# Designing a nanobody against a CdiI immunity protein

The target is a CdiI immunity protein domain-containing protein from the Rhizobium/Agrobacterium group.

Target sequence: MREFVAKSPGFRAFTRAIIHDPLIFRSHDDIIDFGIGHVLHQFPDTADDLDNFLDYWLNANATDQQLEDLWAASNADFFLIGEAVRPFLARVLEMLREQRGKPSP

Starting nanobody, numbered sequentially along the chain: QVQLQESGGGLVQPGGSLRLSCAASGTNLRNSVLGWYRQAPGKERELVASIFVRGKTKYAESVEGRFTISRDNVKNTLYLQMNSLKPEDTAMYYCRDFITQSWGQGTQVTVSS

Backbone model:
Amino acid sequence: MREFVAKSPGFRAFTRAIIHDPLIFRSHDDIIDFGIGHVLHQFPDTADDLDNFLDYWLNANATDQQLEDLWAASNADFFLIGEAVRPFLARVLEMLREQRGKPSP
Amino acid sequence: QVQLQESGGGLVQPGGSLRLSCAASGTNLRNSVLGWYRQAPGKERELVASIFVRGKTKYAESVEGRFTISRDNVKNTLYLQMNSLKPEDTAMYYCRDFITQSWGQGTQVTVSS
Repeated sequence: MREFVAKSPGFRAFTRAIIHDPLIFRSHDDIIDFGIGHVLHQFPDTADDLDNFLDYWLNANATDQQLEDLWAASNADFFLIGEAVRPFLARVLEMLREQRGKPSP
Repeated sequence: QVQLQESGGGLVQPGGSLRLSCAASGTNLRNSVLGWYRQAPGKERELVASIFVRGKTKYAESVEGRFTISRDNVKNTLYLQMNSLKPEDTAMYYCRDFITQSWGQGTQVTVSS
């Protein structure tokens, strides 16, 4: 799994932004929102890579264990295990696509 | 170079209203996570309102229902509408961009009869 993560600059940019701060980031959606903001604001050229990476893994018939191993291979400062990983990654992709689909000012 | 500049502070009577502005340059606020902090004399700086990339807002219990955070992506400006002001709202108010880790210089709000 480390090799797949190392080859995805978008996933690395997203997971590097993940911080566990319960005062500010109290839900999965808050954490994902911040990570998406980090990608779109600081590393916008990696946004397509993140979309492609998540789309691939969510459609690859990966097991919950394979997705847990993928998440564990990231440098995220947030533990995510078992059956929780798939819905989290699916939510990241959903929120990424929603934000990118908004009109620019 | 990221710069955040607050304005709109002042002296107001209890029950009054103020609107704070935070104008940003060197960054776009559209894809950022932003907040307003306040610091009263002798107290630690506290988060009073935040707005997330998608537009979800959160408030400290002490200001919920009275304060409204908003963002204008065209003007690249963050706002705090403060209604029903109380003496305990007296503080220096700072805007923050959590993505760039930037702070404004602050604007003083004084609520006094």

Every structure and binding effect described here is computed rather than measured.

## 1. N31F, V53I, K56R

Together, N31F in CDR1 and V53I and K56R in CDR2 give a large predicted loss. In the starting nanobody, N31 hydrogen-bonds to target Q99, V53 lies against target D33 and Q99, and K56 forms a salt bridge with target D30. Bulkier replacements may crowd these sites, but the variant cannot be placed reliably. The starting design remains the current lead.

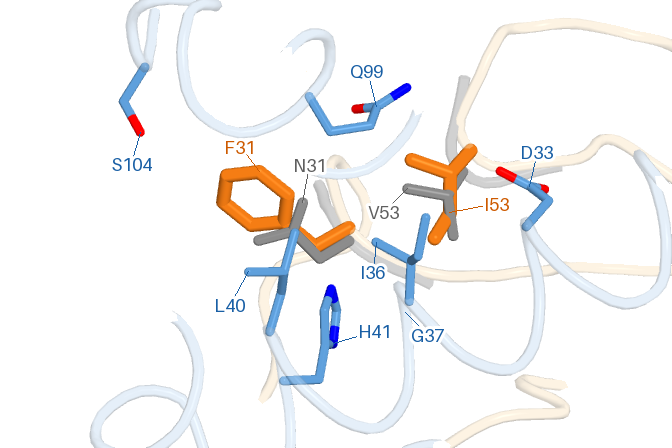
V53I and N31F near target D33, L40 and Q99, with old side chains gray, new ones orange and target residues blue. These views use one predicted model apiece and draw its polar contacts as dashes; the discussion ignores those that don't recur across predictions.

## 2. N31Y, K56Q, T100E

The variant carrying N31Y, K56Q and T100E underperforms badly in silico, and its binding geometry is uncertain. Glutamine cannot keep the salt bridge to target D30, while glutamate adds charge where binder T100 only grazes target H41. Either could contribute.

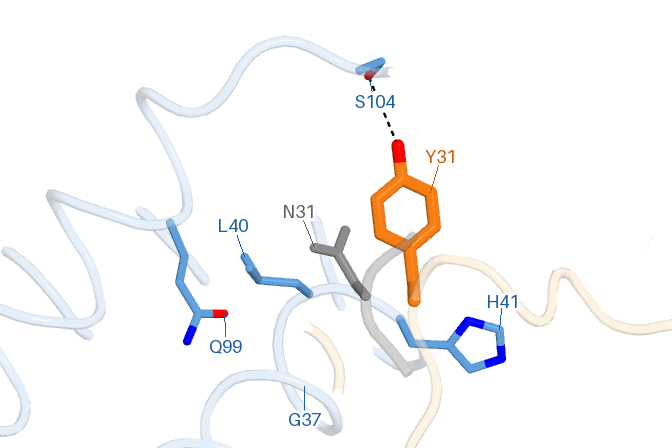
N31Y beside target L40, H41 and Q99.

## 3. N31Y, K58N, Q101G

Combining N31Y with K58N and Q101G brings a predicted gain, making this the current lead. Binder Y31 gives up the hydrogen bond to target Q99 but rests against H41 as well as L40. Binder N58 replaces a salt bridge to target D30 with a hydrogen bond and also meets R26. Position 101 makes no lasting contact either way.

Elsewhere, binder L47 reaches target I24, and binder R30 releases the target's C-terminal tail. No mutation earns sole credit, but Y31 evidently can fit, which suggests the previous loss involves K56Q or T100E.

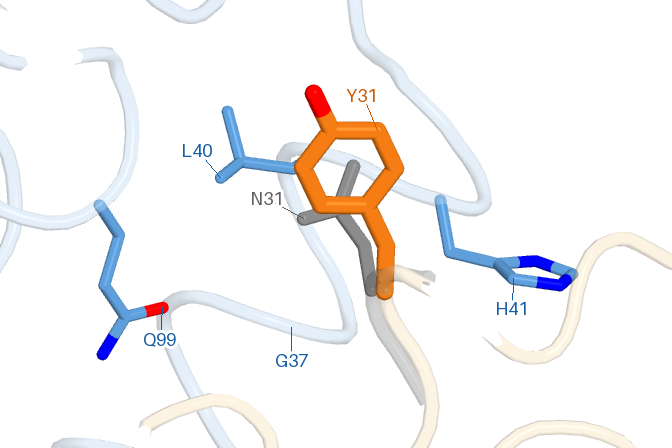
N31Y among target G37, L40, H41 and Q99.

## 4. F52M, R54Q

For F52M with R54Q, the predicted effect is strongly negative. In the current lead's CDR2, F52 sits against target F25, D30 and D33, and R54 pairs with both aspartates. Removing the ring or the charge could matter, but no dependable complex emerges to distinguish them.

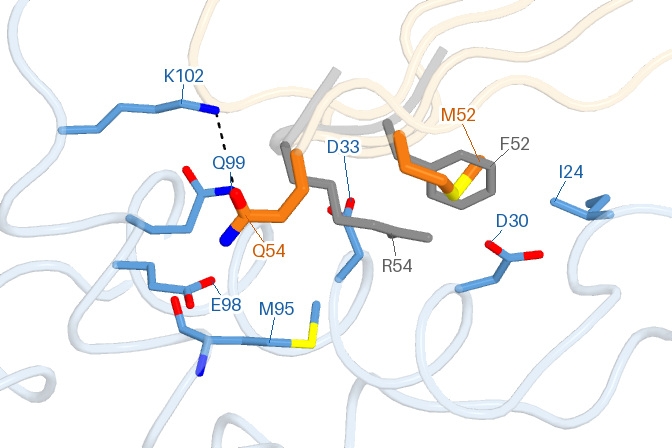
F52M and R54Q near target D30, D33 and M95.

## 5. N58R, I99E

N58R and I99E produce a large predicted loss, with no clear binding mode. Binder I99, in CDR3, covers target F34, G37, H38, H41 and Q42, where burying a carboxylate may be costly. Arginine at 58 could also be repelled by target R26.

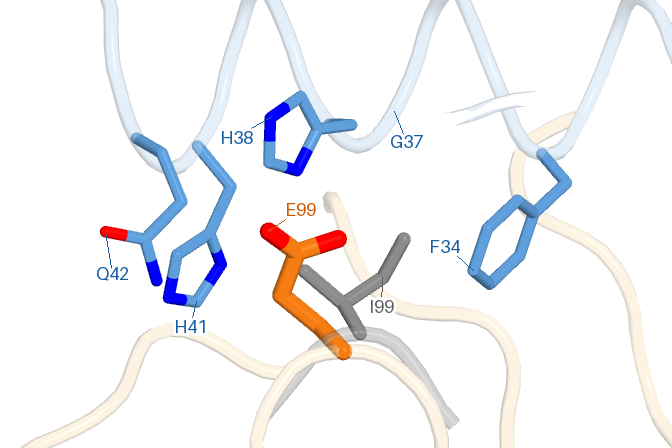
I99E facing target F34, H38 and H41.

## 6. R54L

R54L alone outperforms the current lead in silico and is carried forward. The arginine's salt bridges to target D30 and D33 disappear, but the backbone hydrogen bond to D33 survives, and leucine settles against target M95, E98 and Q99. Binder R30 also regains a hydrogen bond to the backbone of target K102.

Nonpolar packing on this helix is apparently worth more than the salt bridges, whose attraction is often offset by the cost of shedding water.

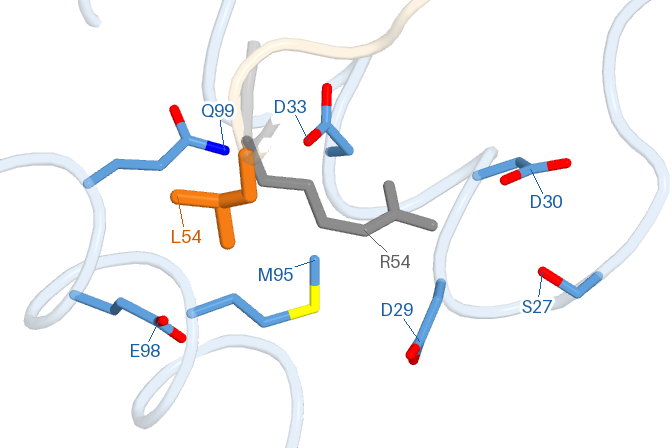
R54L with target D30, D33, M95, E98 and Q99.

## 7. N28T, I99S

The predicted effect of N28T with I99S is positive, and both join the current lead. Binder position 28 only brushes target H41 before and after. S99 surrenders the isoleucine's broad packing and just skims target F34, while binder L47 and F98 lose contact with target I24 and F34, respectively.

In return, binder Y31 meets target G37, and R30 hydrogen-bonds to the backbone of target Q99. CDR1 may seat better, though the contacts do not clearly explain the gain.

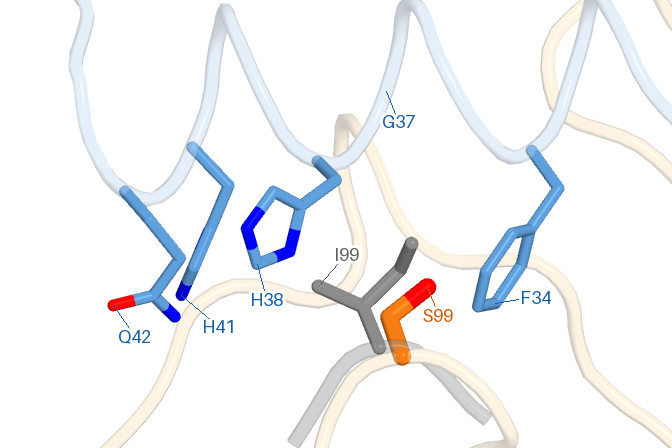
I99S opposite target F34, G37, H38 and H41.

## 8. F52Y

F52Y causes a large predicted loss, and the nanobody no longer docks convincingly. The only addition is a hydroxyl, so the site formed by target F25, D30 and D33 probably lacks room or a suitable partner for a polar ring tip.

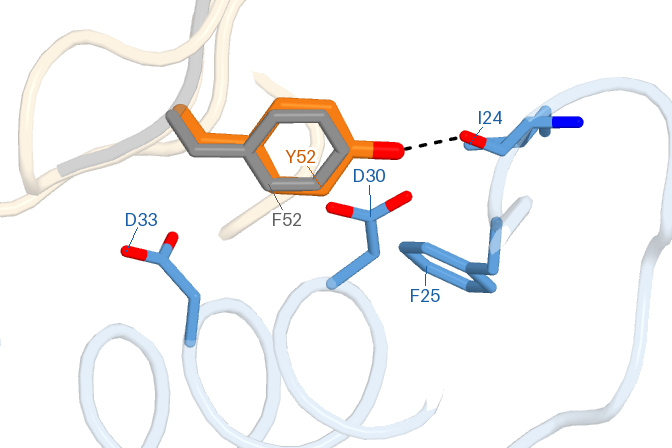
F52Y beside target I24, F25, D30 and D33.

## 9. R30A, V33F, F98S

With R30A, V33F and F98S, the nanobody greatly underperforms in silico. Alanine cannot reproduce binder R30's hydrogen bonds to the target backbone, phenylalanine adds bulk against target F34, and serine removes the ring that covers target I24. Without a trustworthy structure, all remain suspects.

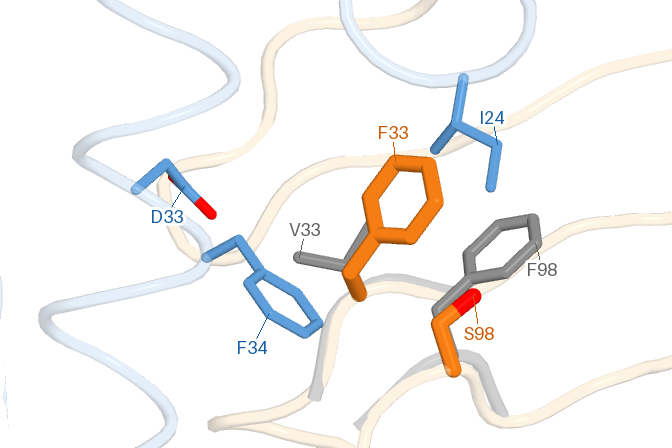
V33F and F98S laid onto the earlier design's pose, near target I24, D33 and F34.

## 10. V33N

On its own, V33N has a strongly negative predicted effect and leaves the complex poorly defined. Binder V33 touches the ring of target F34. Asparagine is similar in size but polar, suggesting that this contact needs a hydrophobic partner.

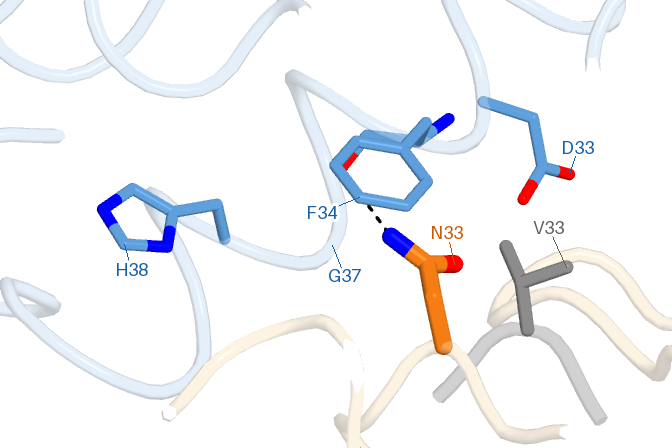
V33N next to target D33, F34 and G37.

## 11. F52H, V53H, L54H

F52H, V53H and L54H result in a large predicted loss, with no reliable placement. In the current lead, this CDR2 stretch spans target F25, D33, M95 and Q99, and its backbone hydrogen-bonds to D33. Polar imidazoles plausibly spoil the packing that holds that backbone in place.

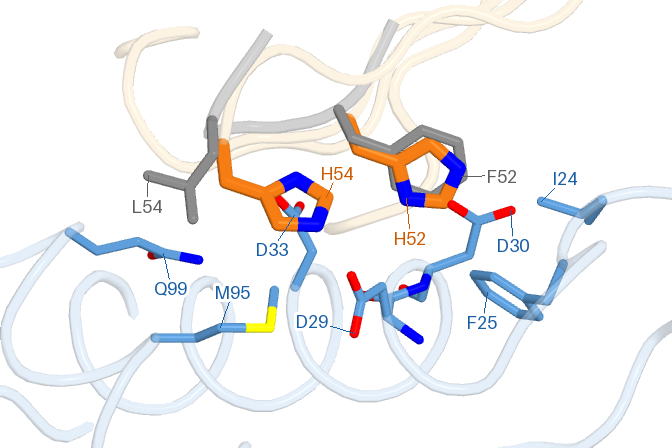
F52H and L54H overlaid on the earlier design's pose, with target F25, D33 and M95.

## 12. F98P

The F98P variant falls far below the current lead in silico, and its orientation on the target is unresolved. Proline removes the aromatic partner of target I24 and restricts the backbone, so either lost packing or a distorted CDR3 could be responsible.

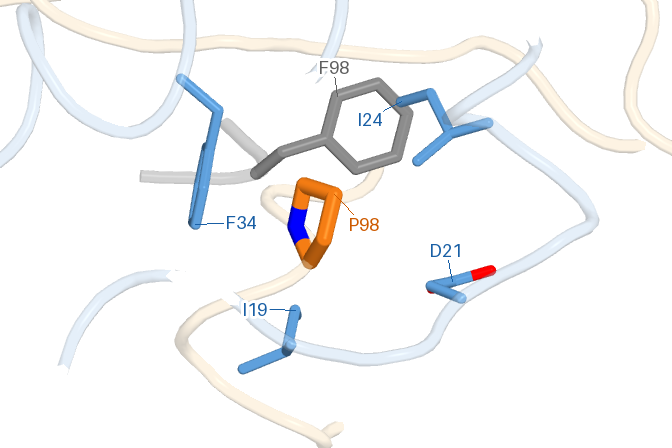
F98P near target I24 and F34.

## 13. R30Y, L54M

R30Y with L54M is predicted to be about neutral, so the current lead stays. Binder Y30 exchanges hydrogen bonds to the backbone of target Q99 and K102 for one to P103, and lies along S104 and P105. Binder M54 keeps the backbone bond to target D33 and the packing against M95 and Q99. Target H41 loses a hydrogen bond from binder T27 but gains contact with T28. These trades seem to balance.

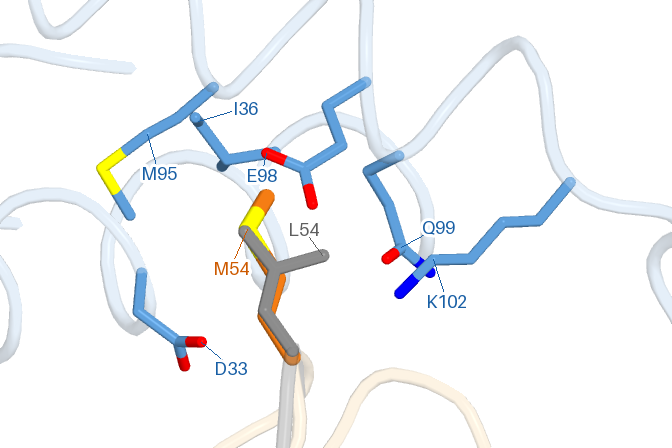
L54M beside target D33, M95 and Q99.

## 14. Y31F

Y31F leaves predicted binding essentially unchanged and is not carried forward. Either ring contacts target G37, L40 and H41, so the hydroxyl appears dispensable. Compare binder position 52, where the same chemical difference has a large effect.

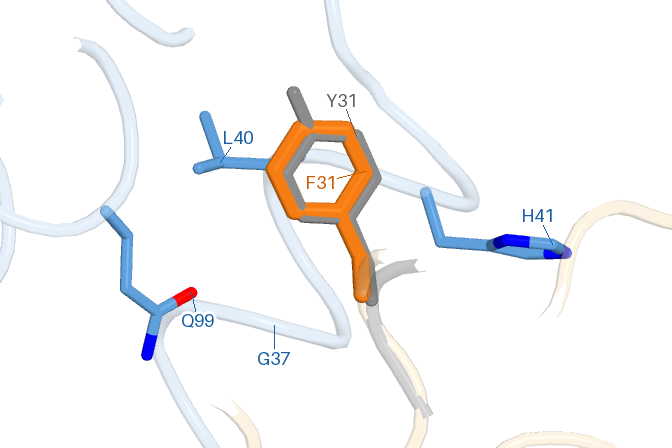
Y31F against target G37, L40 and H41.

## 15. R30F, F52K, V53N

A large predicted loss follows R30F, F52K and V53N. Phenylalanine cannot supply the arginine's side-chain hydrogen bonds, and the nonpolar CDR2 pair against target D33 becomes charged and polar. No credible arrangement is found, but the result agrees with the other replacements of binder F52.

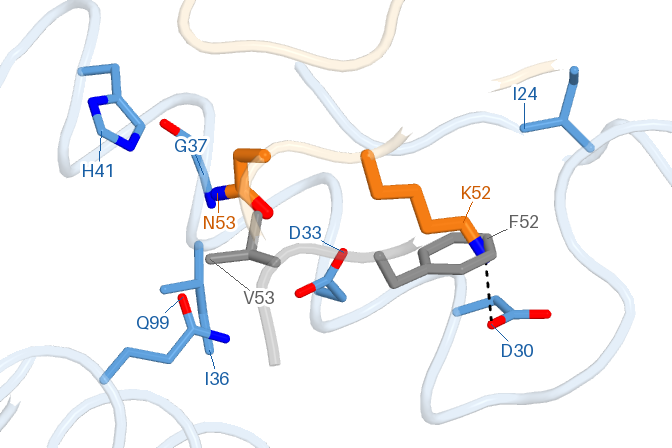
F52K and V53N near target D30, D33 and Q99.

## 16. N58R, F98D

N58R paired with F98D underperforms severely in silico, without a well-defined complex. Aspartate would offer a charge to hydrophobic target I24, and arginine would approach the like-charged target R26. N58R is never tested alone, so its share is unknown.

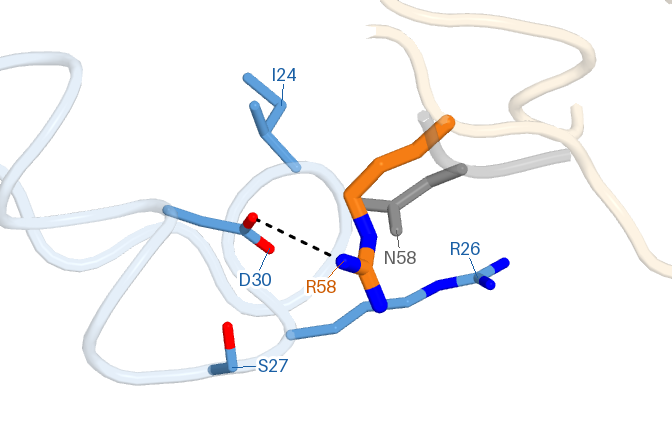
N58R beside target R26, S27 and D30.

## What the target wants from a binder

The best design is variant 7, which carries N28T, N31Y, R54L, K58N, I99S and Q101G. It shows a large predicted gain over the start and has a confidently modelled interface.

Final sequence: QVQLQESGGGLVQPGGSLRLSCAASGTTLRYSVLGWYRQAPGKERELVASIFVLGKTNYAESVEGRFTISRDNVKNTLYLQMNSLKPEDTAMYYCRDFSTGSWGQGTQVTVSS

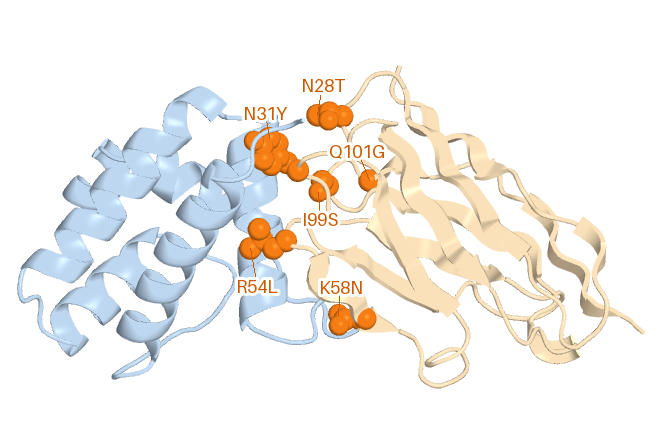
The final complex, with the target pale blue, the binder pale orange and side chains that differ from the start as orange spheres.

The predictions favor a nonpolar core in CDR2: phenylalanine at 52 against target F25, D30 and D33, valine at 53, and leucine or perhaps methionine at 54 against target M95 and Q99. The backbone at 53 and 54 hydrogen-bonds to target D33, while binder K56 and N58 provide polar partners for target D30.

Around this core, they favor an aromatic ring at binder position 31 over target G37, L40 and H41, valine at 33 against target F34, and phenylalanine at 98 against target I24. Position 30 can reach the target's tail with arginine or, alongside M54, tyrosine. A small serine suffices at 99, at least together with T28.

The clearest things to avoid, each isolated by a single mutation, are a hydroxyl on F52, a polar amide at 33 and proline at 98. Acids in CDR3, arginine at 58 and replacements of V53 or K56 also accompany large predicted losses, but only in combinations, so the case against each is weaker.